# Substitutions in a nanobody against acetolactate synthase small subunit

The target was the acetolactate synthase small subunit from Coriobacteriia.

Target sequence: MDKVLSVENFTLSIIVANRAGALSRVTGLFSRRGYNIDTLTVSPMVEDVTMSRIIMTSSGDEATRKQIIKQLDKLFDVKEVKLI

Starting nanobody, numbered sequentially rather than by an antibody scheme: DVQLVESGGGLVQAGGSLGLSCAASGTTFKIFMPGWYRQAPGKQREMVATSYSDGTLYYADSAKGRFTISRDNAKNTVYLQMNSLKPEDTAVYYCNYLFDIGGGEYQLYWGQGTQVTVSS

Predicted complex (target, then binder):
């Protein structure tokens, strides 16, 4: 019996250092790997203006989602990645 | 209201070329990162090309060597030149722009899409 991996939509909350190139490095990960980005909003955090929150929705199967989270979590600029 | 309008789609024979454009209107926001995506029937939308603020360009493997993204920041317009088209390039093509909306905020906007059909 073959298993079919279903493509699902998911939303990530990514806390990133608010320094030059940080947003480009996060979005570049998606472009280099061809990952889909459905929505993306970036705002400075009220509690710490040296940090920004990226709210991003994307799509992919479970393996793709797990890989995206692992790759984001390895970026120097990224302090936290949460599936929400 | 910010609007992104794609144009240049249509029917073309395999091996042909087609130029797409995407114009942003209703804003003075700066383009941070424009991109082109496509969605064929029954498939997920996939990245085709992305242009970054530092001039770096990325292409999907399926597009590399055949497609060229370019932009004119003064006109808030991004282009996709598609050469050597194949039937598998048939899809709705979407542009998107990540705008710098001020105050350290950025937001992604999508166009409504333009149909590209490549016949044998």
């Amino acid at each position: 019996m073959d298993k079919v991996l279903s493509v699902e939509n998911f939303t990530l909350s990514i806390i990133v250092a608010n320094r030059a190139g940080a947003l480009s490095r996060v979005t570049g990960l998606f472009s280099r790997r061809g990952y889909n980005i459905d929505t993306l909003t970036v705002s400075p955090m009220v509690e710490d203006v040296t940090m920004s929150r990226i709210i991003m929705t994307s799509s992919g199967d479970e393996a793709t989602r797990k890989q995206i989270i692992k790759q984001l979590d390895k970026l120097f600029d990224v302090k936290e990645v949460k599936l929400i | 209201d910010v609007q992104l309008v794609e144009s240049g789609g249509g029917l073309v024979q395999a091996g042909g070329s087609l130029g797409l454009s995407c114009a942003a209107s209703g804003t003075t926001f700066k383009i941070f990162m424009p991109g082109w995506y496509r969605q064929a029937p029954g498939k997920q939308r996939e990245m085709v090309a992305t242009s970054y603020s530092d001039g770096t360009l990325y292409y999907a493997d399926s597009a590399k060597g055949r497609f060229t993204i370019s932009r004119d920041n003064a006109k808030n317009t991004v282009y996709l030149q598609m050469n050597s088209l194949k039937p598998e390039d048939t899809a709705v093509y979407y542009c998107n722009y990540l705008f710098d909306i001020g105050g350290g905020e950025y937001q992604l906007y999508w166009g409504q899409g333009t149909q590209v059909t490549v016949s044998s």

All structures and binding outcomes here were predictions, with no affinity measurements behind them.

## Candidate 1: p.Tyr52Leu

The binder's Tyr52, in CDR2, lay against Gly28 and Ser31 of a target helix, hydrogen-bonding to the Gly28 backbone and to Ser31. With leucine there, the candidate was predicted to bind better and became the parent for subsequent substitutions. Leu52 kept only the packing against Gly28. The lost hydrogen bonds were apparently dispensable, and a smaller side chain may have fitted the helix more easily.

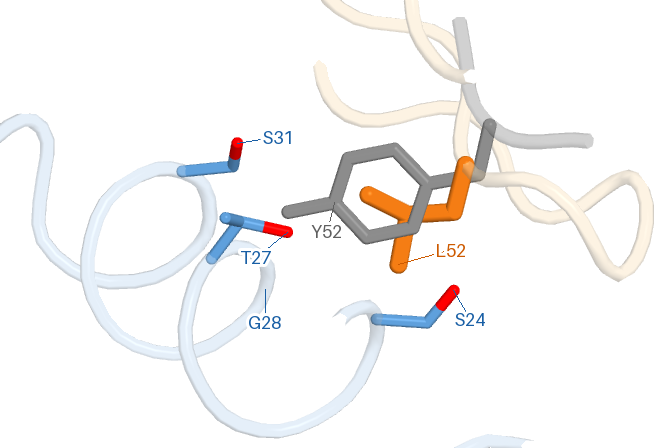
The p.Tyr52Leu substitution, with the old side chain gray, the new one orange, and target Ser24, Thr27, Gly28 and Ser31 blue. Here and below, any dashes link polar atoms that lie close in one sampled model; the text follows the consensus of the predictions, so the two can differ.

## Candidate 2: p.Leu98Met+p.Leu108Val

In the binder's CDR3, Leu98 touched target Leu23 and Leu40. Binder Leu108 nestled against target Ile37, Thr39 and Leu40 and shared a backbone hydrogen bond with Leu40. Predicted binding was far worse, and the parent was kept. The candidate could not be placed reliably on the target. Valine may have been too short, or methionine too flexible, for this largely hydrophobic patch.

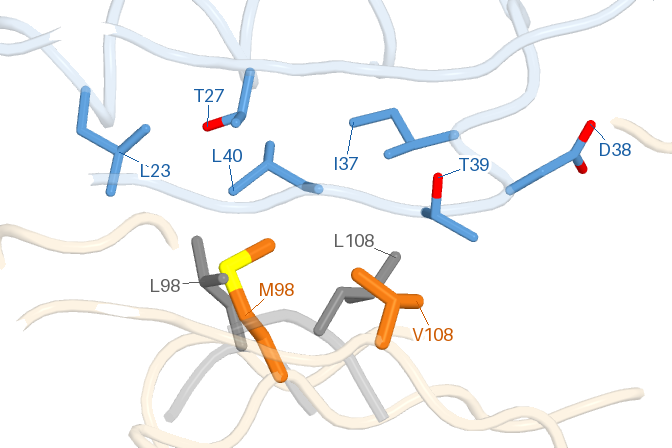
The p.Leu98Met+p.Leu108Val substitutions beside target Leu23, Thr27 and Ile37 to Leu40.

## Candidate 3: p.Phe32Leu+p.Leu108Ile

Phe32, in the binder's CDR1, rested on target Leu23, while binder Leu108 covered target Ile37, Thr39 and Leu40. This pair was predicted to bind far worse and was dropped. Leu32 made no lasting contact, and Ile108 kept only its packing and backbone bond with Leu40, which binder Leu98 no longer touched. Both replacements were hydrophobic, so reach and shape probably mattered beyond hydrophobicity alone.

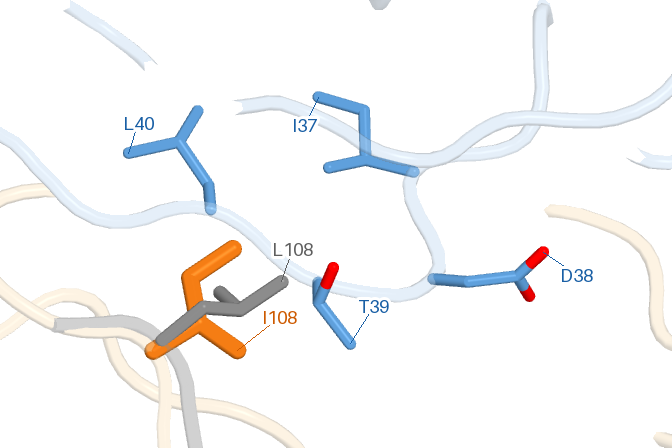
The p.Leu108Ile substitution with target Ile37, Asp38, Thr39 and Leu40.

## Candidate 4: p.Leu52Phe+p.Leu98Phe

Phenylalanine replaced both the binder's Leu52, which met target Gly28, and its Leu98, which met target Leu23 and Leu40. The parent stayed, as the candidate was predicted to bind far worse. No dependable binding geometry emerged. A rigid ring may have crowded either site, but the two effects could not be separated.

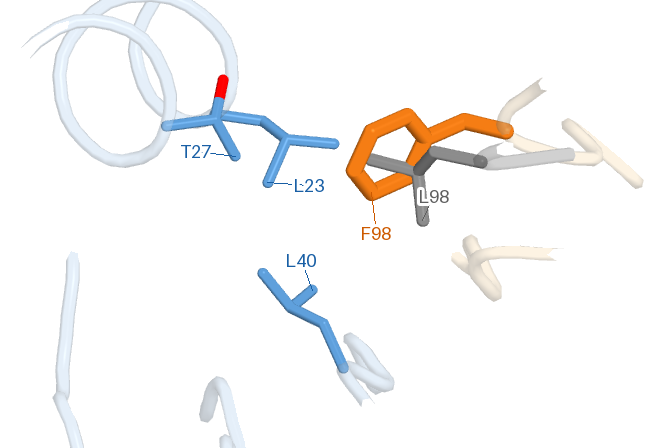
The p.Leu98Phe substitution near target Leu23, Thr27 and Leu40.

## Candidate 5: p.Asp100Asn+p.Glu105Gly

These substitutions removed two negative charges from the binder's CDR3. Asp100 had no persistent target contact, and Glu105 only grazed target Val42, Ser43 and Pro44. The candidate was predicted to bind far worse and was set aside. Contacts at both positions were unchanged, although binder Gln107 lost its packing against target Thr41. That scarcely explained so large a decline; glycine may have loosened the loop.

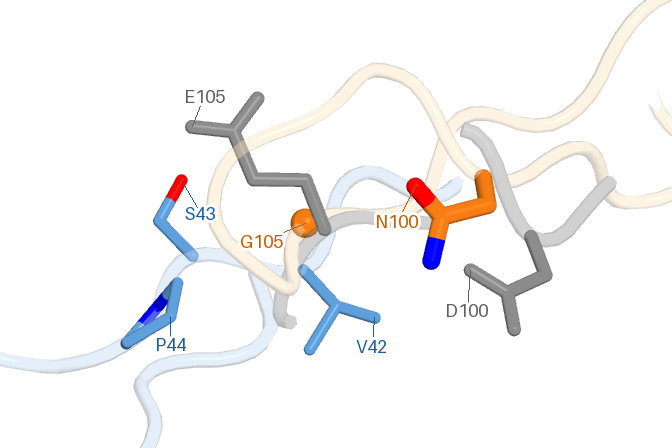
The p.Asp100Asn+p.Glu105Gly substitutions with target Val42, Ser43 and Pro44.

## Candidate 6: p.Thr50Phe+p.Tyr58Thr

In the binder's CDR2, Thr50 touched and hydrogen-bonded to target Ser31, while Tyr58 leaned on target Ser31 and Arg32 and hydrogen-bonded to the latter. Far worse binding was predicted, and neither substitution was kept. Phe50 still touched Ser31 and Thr58 touched Arg32, but without hydrogen bonds.

Elsewhere, binder Met33 gained target Leu23 and Ser24, and binder Tyr37 hydrogen-bonded to target Ser31. The binder's Phe32, Gln44 and Leu52 lost target Leu23, Val7 and Gly28, respectively. Such scattered changes suggested that the redistributed bulk had disturbed how the nanobody sat on the helix.

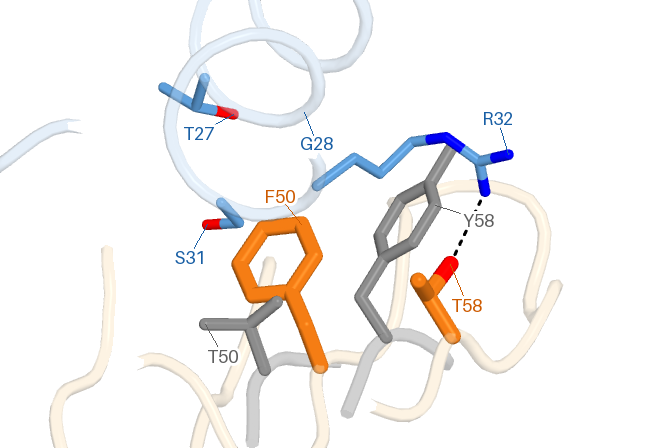
The p.Thr50Phe+p.Tyr58Thr substitutions beside target Thr27, Gly28, Ser31 and Arg32.

## Candidate 7: p.Gln107Ile

The binder's Gln107, in CDR3, lay against Thr41 of a target strand. The isoleucine candidate was predicted to bind worse, leaving the parent in place. Ile107 still touched Thr41, so the contacts did not explain the result. A flexible, polar side chain may have suited this threonine better than a branched hydrocarbon.

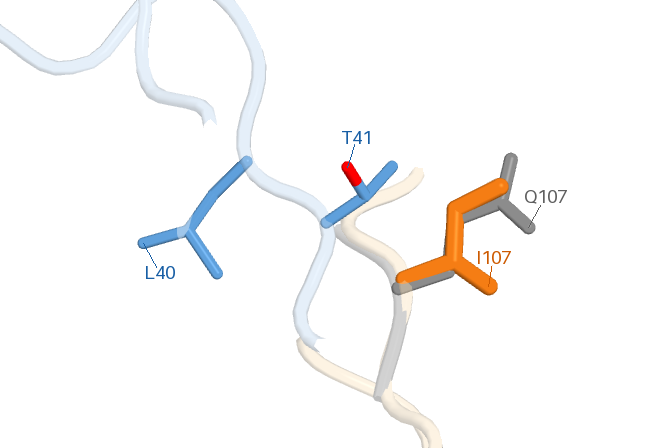
The p.Gln107Ile substitution with target Leu40 and Thr41.

## Candidate 8: p.Gly103Thr+p.Tyr106Arg

In the binder's CDR3, Gly103 brushed target Pro44, and Tyr106 rested against target Leu23 and Val42, sharing a backbone hydrogen bond with Val42. The candidate was predicted to bind about as well as the parent, which was retained. The nanobody, however, sat differently: Arg106 made a backbone hydrogen bond with target Asp73, and Thr103 skimmed target Lys74. The tie therefore gave no evidence that a charged residue suited the original hydrophobic site.

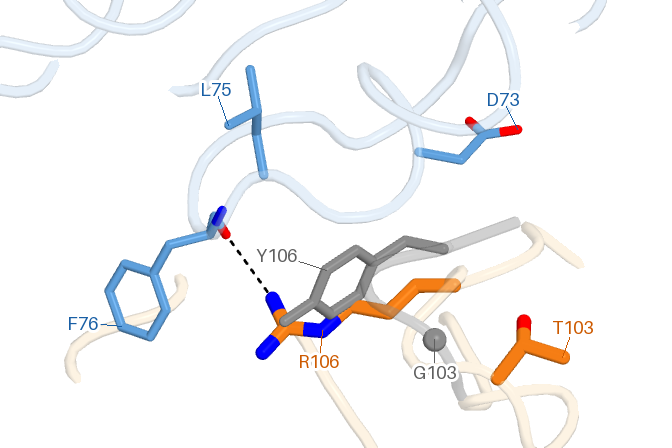
The p.Gly103Thr+p.Tyr106Arg substitutions near target Asp73, Leu75 and Phe76, with the parent laid onto the new pose.

## Candidate 9: p.Phe32Met+p.Leu108Ala

Binder Phe32 had presented its ring to target Leu23, and binder Leu108 had spanned target Ile37, Thr39 and Leu40. Replacing them made predicted binding far worse, and the candidate went no further. Its position on the target was uncertain. Alanine probably left much of the leucine's space empty, though loss of the aromatic ring could also have contributed.

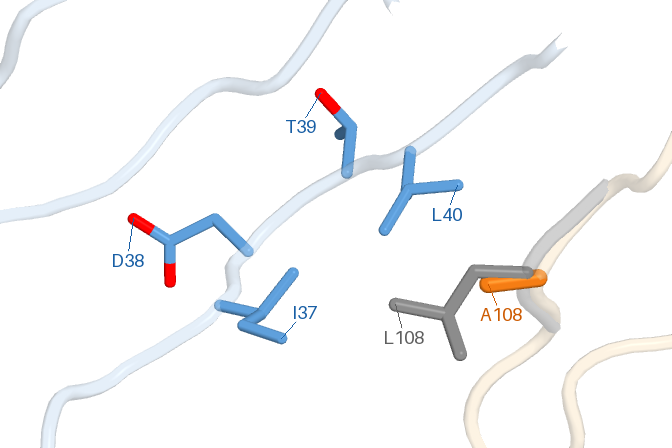
The p.Leu108Ala substitution beside target Ile37 to Leu40, with the candidate laid onto the parent's pose.

## Candidate 10: p.Tyr106Ile

Here the binder's Tyr106, which contacted target Leu23 and Val42, was changed alone. The candidate was predicted to bind worse and was not adopted. Ile106 preserved that packing and the backbone bond to Val42. Binder Met33 gained target Ser24, but binder Leu98 lost target Leu40. A broad aromatic ring may have supported the surrounding packing better than a compact, branched side chain.

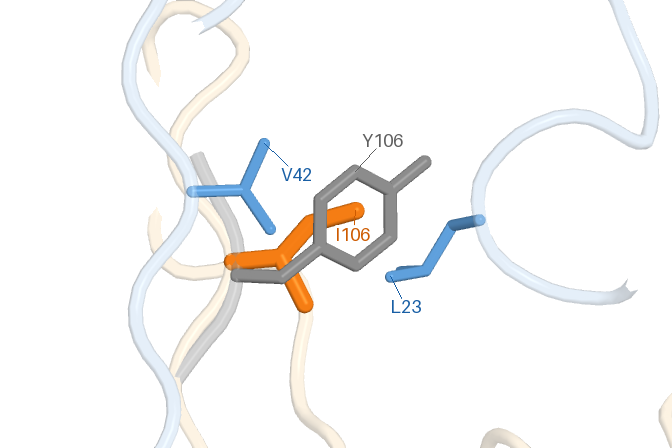
The p.Tyr106Ile substitution with target Leu23 and Val42.

## Candidate 11: p.Phe32Leu+p.Leu108Tyr

The binder gave up a ring at Phe32, beside target Leu23, and acquired one in place of Leu108, beside target Ile37, Thr39 and Leu40. The prediction was for far worse binding, so the parent stood. No trustworthy complex was obtained. Tyrosine may have been too bulky, while Leu32 may again have fallen short of the target, as in candidate 3.

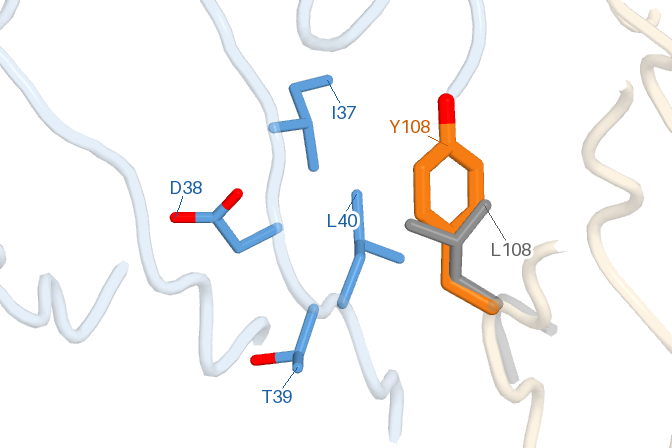
The p.Leu108Tyr substitution with target Ile37, Asp38, Thr39 and Leu40.

## Candidate 12: p.Leu52Gly+p.Leu108Tyr

Glycine replaced binder Leu52, which touched target Gly28, and tyrosine replaced binder Leu108 over target Ile37, Thr39 and Leu40. This candidate was predicted to bind far worse and was discarded. It also lacked a reliable placement. The repeated losses suggested a need for leucine at binder position 108, although a second substitution had accompanied every change there.

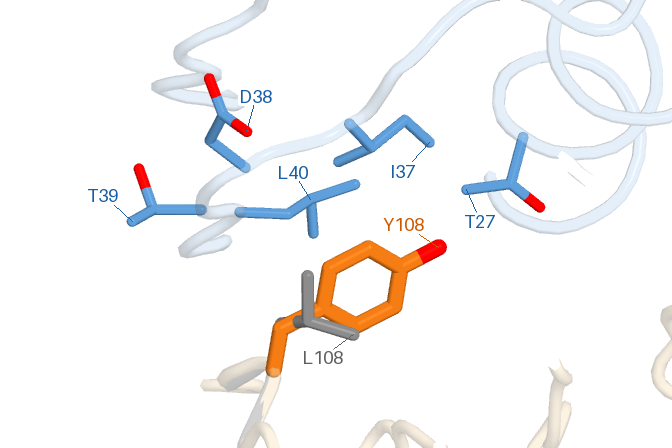
The p.Leu108Tyr substitution near target Thr27 and Ile37 to Leu40.

## Candidate 13: p.Leu52Gln+p.Tyr106Phe

The binder's Leu52 sat against target Gly28, and its Tyr106 against target Leu23 and Val42. Predicted to bind better, this candidate became the new parent. Gln52 hydrogen-bonded to target Thr27 and the backbone of target Ser24, while Phe106 kept the tyrosine's packing and backbone bond. The flexible amide may have matched the helix's polar groups, and a ring without a hydroxyl may have suited the nonpolar patch. Neither substitution could be credited alone.

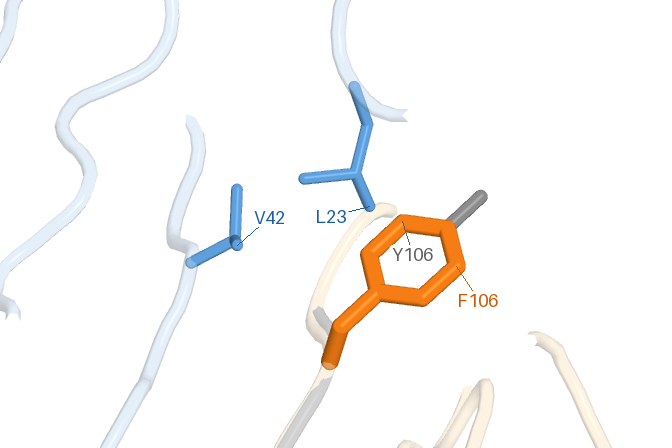
The p.Tyr106Phe substitution with target Leu23 and Val42.

## Candidate 14: p.Gly103Pro+p.Phe106Tyr

Proline replaced binder Gly103, at the fringe of target Pro44, and tyrosine returned in place of binder Phe106, against target Leu23 and Val42. Binding was predicted to be worse, and the parent was unchanged. Both positions kept their contacts. Binder Met33 and Leu98 gained target Leu23, while binder Phe32 lost target Ser24. These shifts gave no clear explanation; a stiffer loop or the restored hydroxyl might have been responsible.

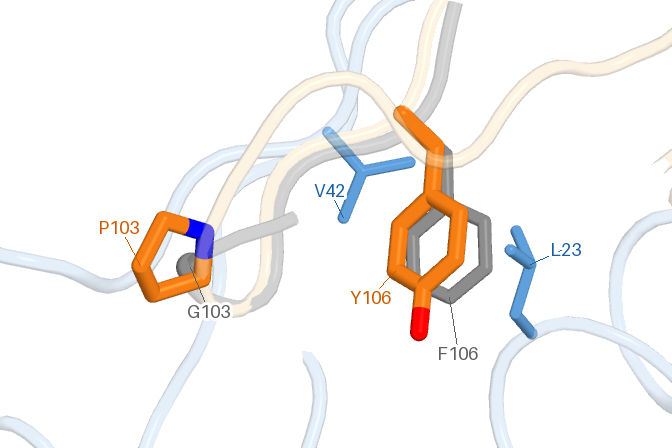
The p.Gly103Pro+p.Phe106Tyr substitutions with target Leu23 and Val42.

## Candidate 15: p.Pro34Ala+p.Asp100Asn

Neither Pro34 in the binder's CDR1 nor Asp100 in its CDR3 touched the target consistently. The candidate was predicted to bind better and took over as parent. Ala34 and Asn100 made no lasting contacts either, so the benefit was presumably indirect, perhaps through backbone geometry or charge. Because p.Asp100Asn was tolerated here, p.Glu105Gly became the likelier cause of the decline in candidate 5, although the parents differed.

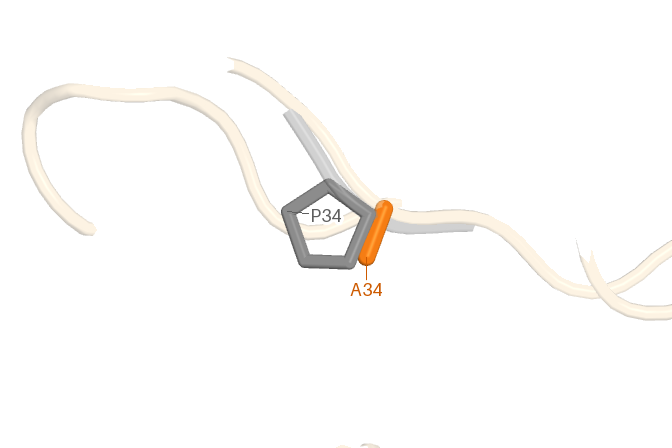
The p.Pro34Ala substitution, with no target residue close enough to be drawn.

## Candidate 16: p.Gly104Tyr+p.Phe106Met

In the binder's CDR3, Gly104 lightly touched target Val42, Ser43 and Pro44, and Phe106 lay on target Leu23 and Val42. This combination was predicted to bind worse and was not carried forward. Tyr104 reached target Asn18 and Pro44, and Met106 retained the packing and the backbone bond to Val42. The added contact may not have repaid the loss of glycine's backbone freedom or of the phenylalanine ring.

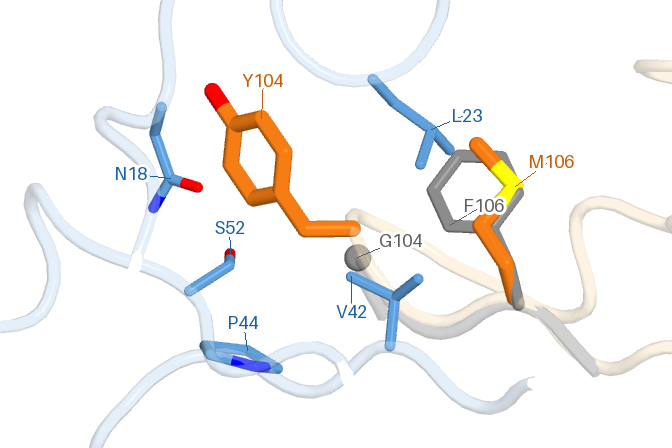
The p.Gly104Tyr+p.Phe106Met substitutions near target Asn18, Leu23, Val42 and Pro44.

## The final design and what the predictions favored

Candidate 15 was the best overall. It carried p.Pro34Ala+p.Tyr52Gln+p.Asp100Asn+p.Tyr106Phe, had a confidently modelled interface, and was predicted to bind far better than the starting nanobody.

Final sequence: DVQLVESGGGLVQAGGSLGLSCAASGTTFKIFMAGWYRQAPGKQREMVATSQSDGTLYYADSAKGRFTISRDNAKNTVYLQMNSLKPEDTAVYYCNYLFNIGGGEFQLYWGQGTQVTVSS

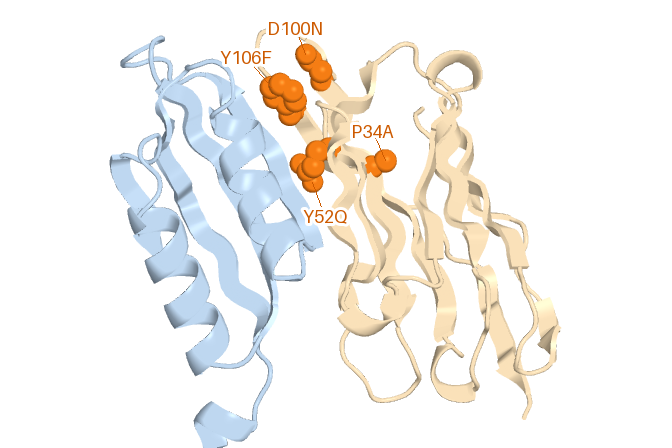
The final complex, with the target pale blue, the binder pale orange and the side chains that differ from the start as orange spheres.

Along the target's strand and neighboring Leu23, the predictions favored closely fitted hydrophobic side chains supported by backbone pairing. Binder Leu108 covered target Ile37, Thr39 and Leu40, and binder Phe106 covered target Leu23 and Val42, each also hydrogen-bonding to the strand's backbone. The binder's Leu98 and Phe32 added packing against target Leu40 and Leu23, respectively.

Against the helix, the favored design offered polar groups. Binder Gln52 hydrogen-bonded to target Thr27 and Ser31, and binder Thr50 and Ser53 to target Ser31 and Ser24, respectively. The binder's Met33, Met47 and Tyr58 packed alongside. Its framework Arg45 and Trp110, never varied, supplied a salt bridge and a hydrogen bond to target Asp38.

The predictions disfavored isoleucine at binder positions 106 and 107, where an aromatic ring and glutamine, respectively, fared better. On the less certain evidence of paired substitutions, they also argued against reshaping the binder's Leu108, Leu98 or Phe32, replacing its Thr50 and Tyr58, or altering the flexibility of its Gly103 to Glu105 segment.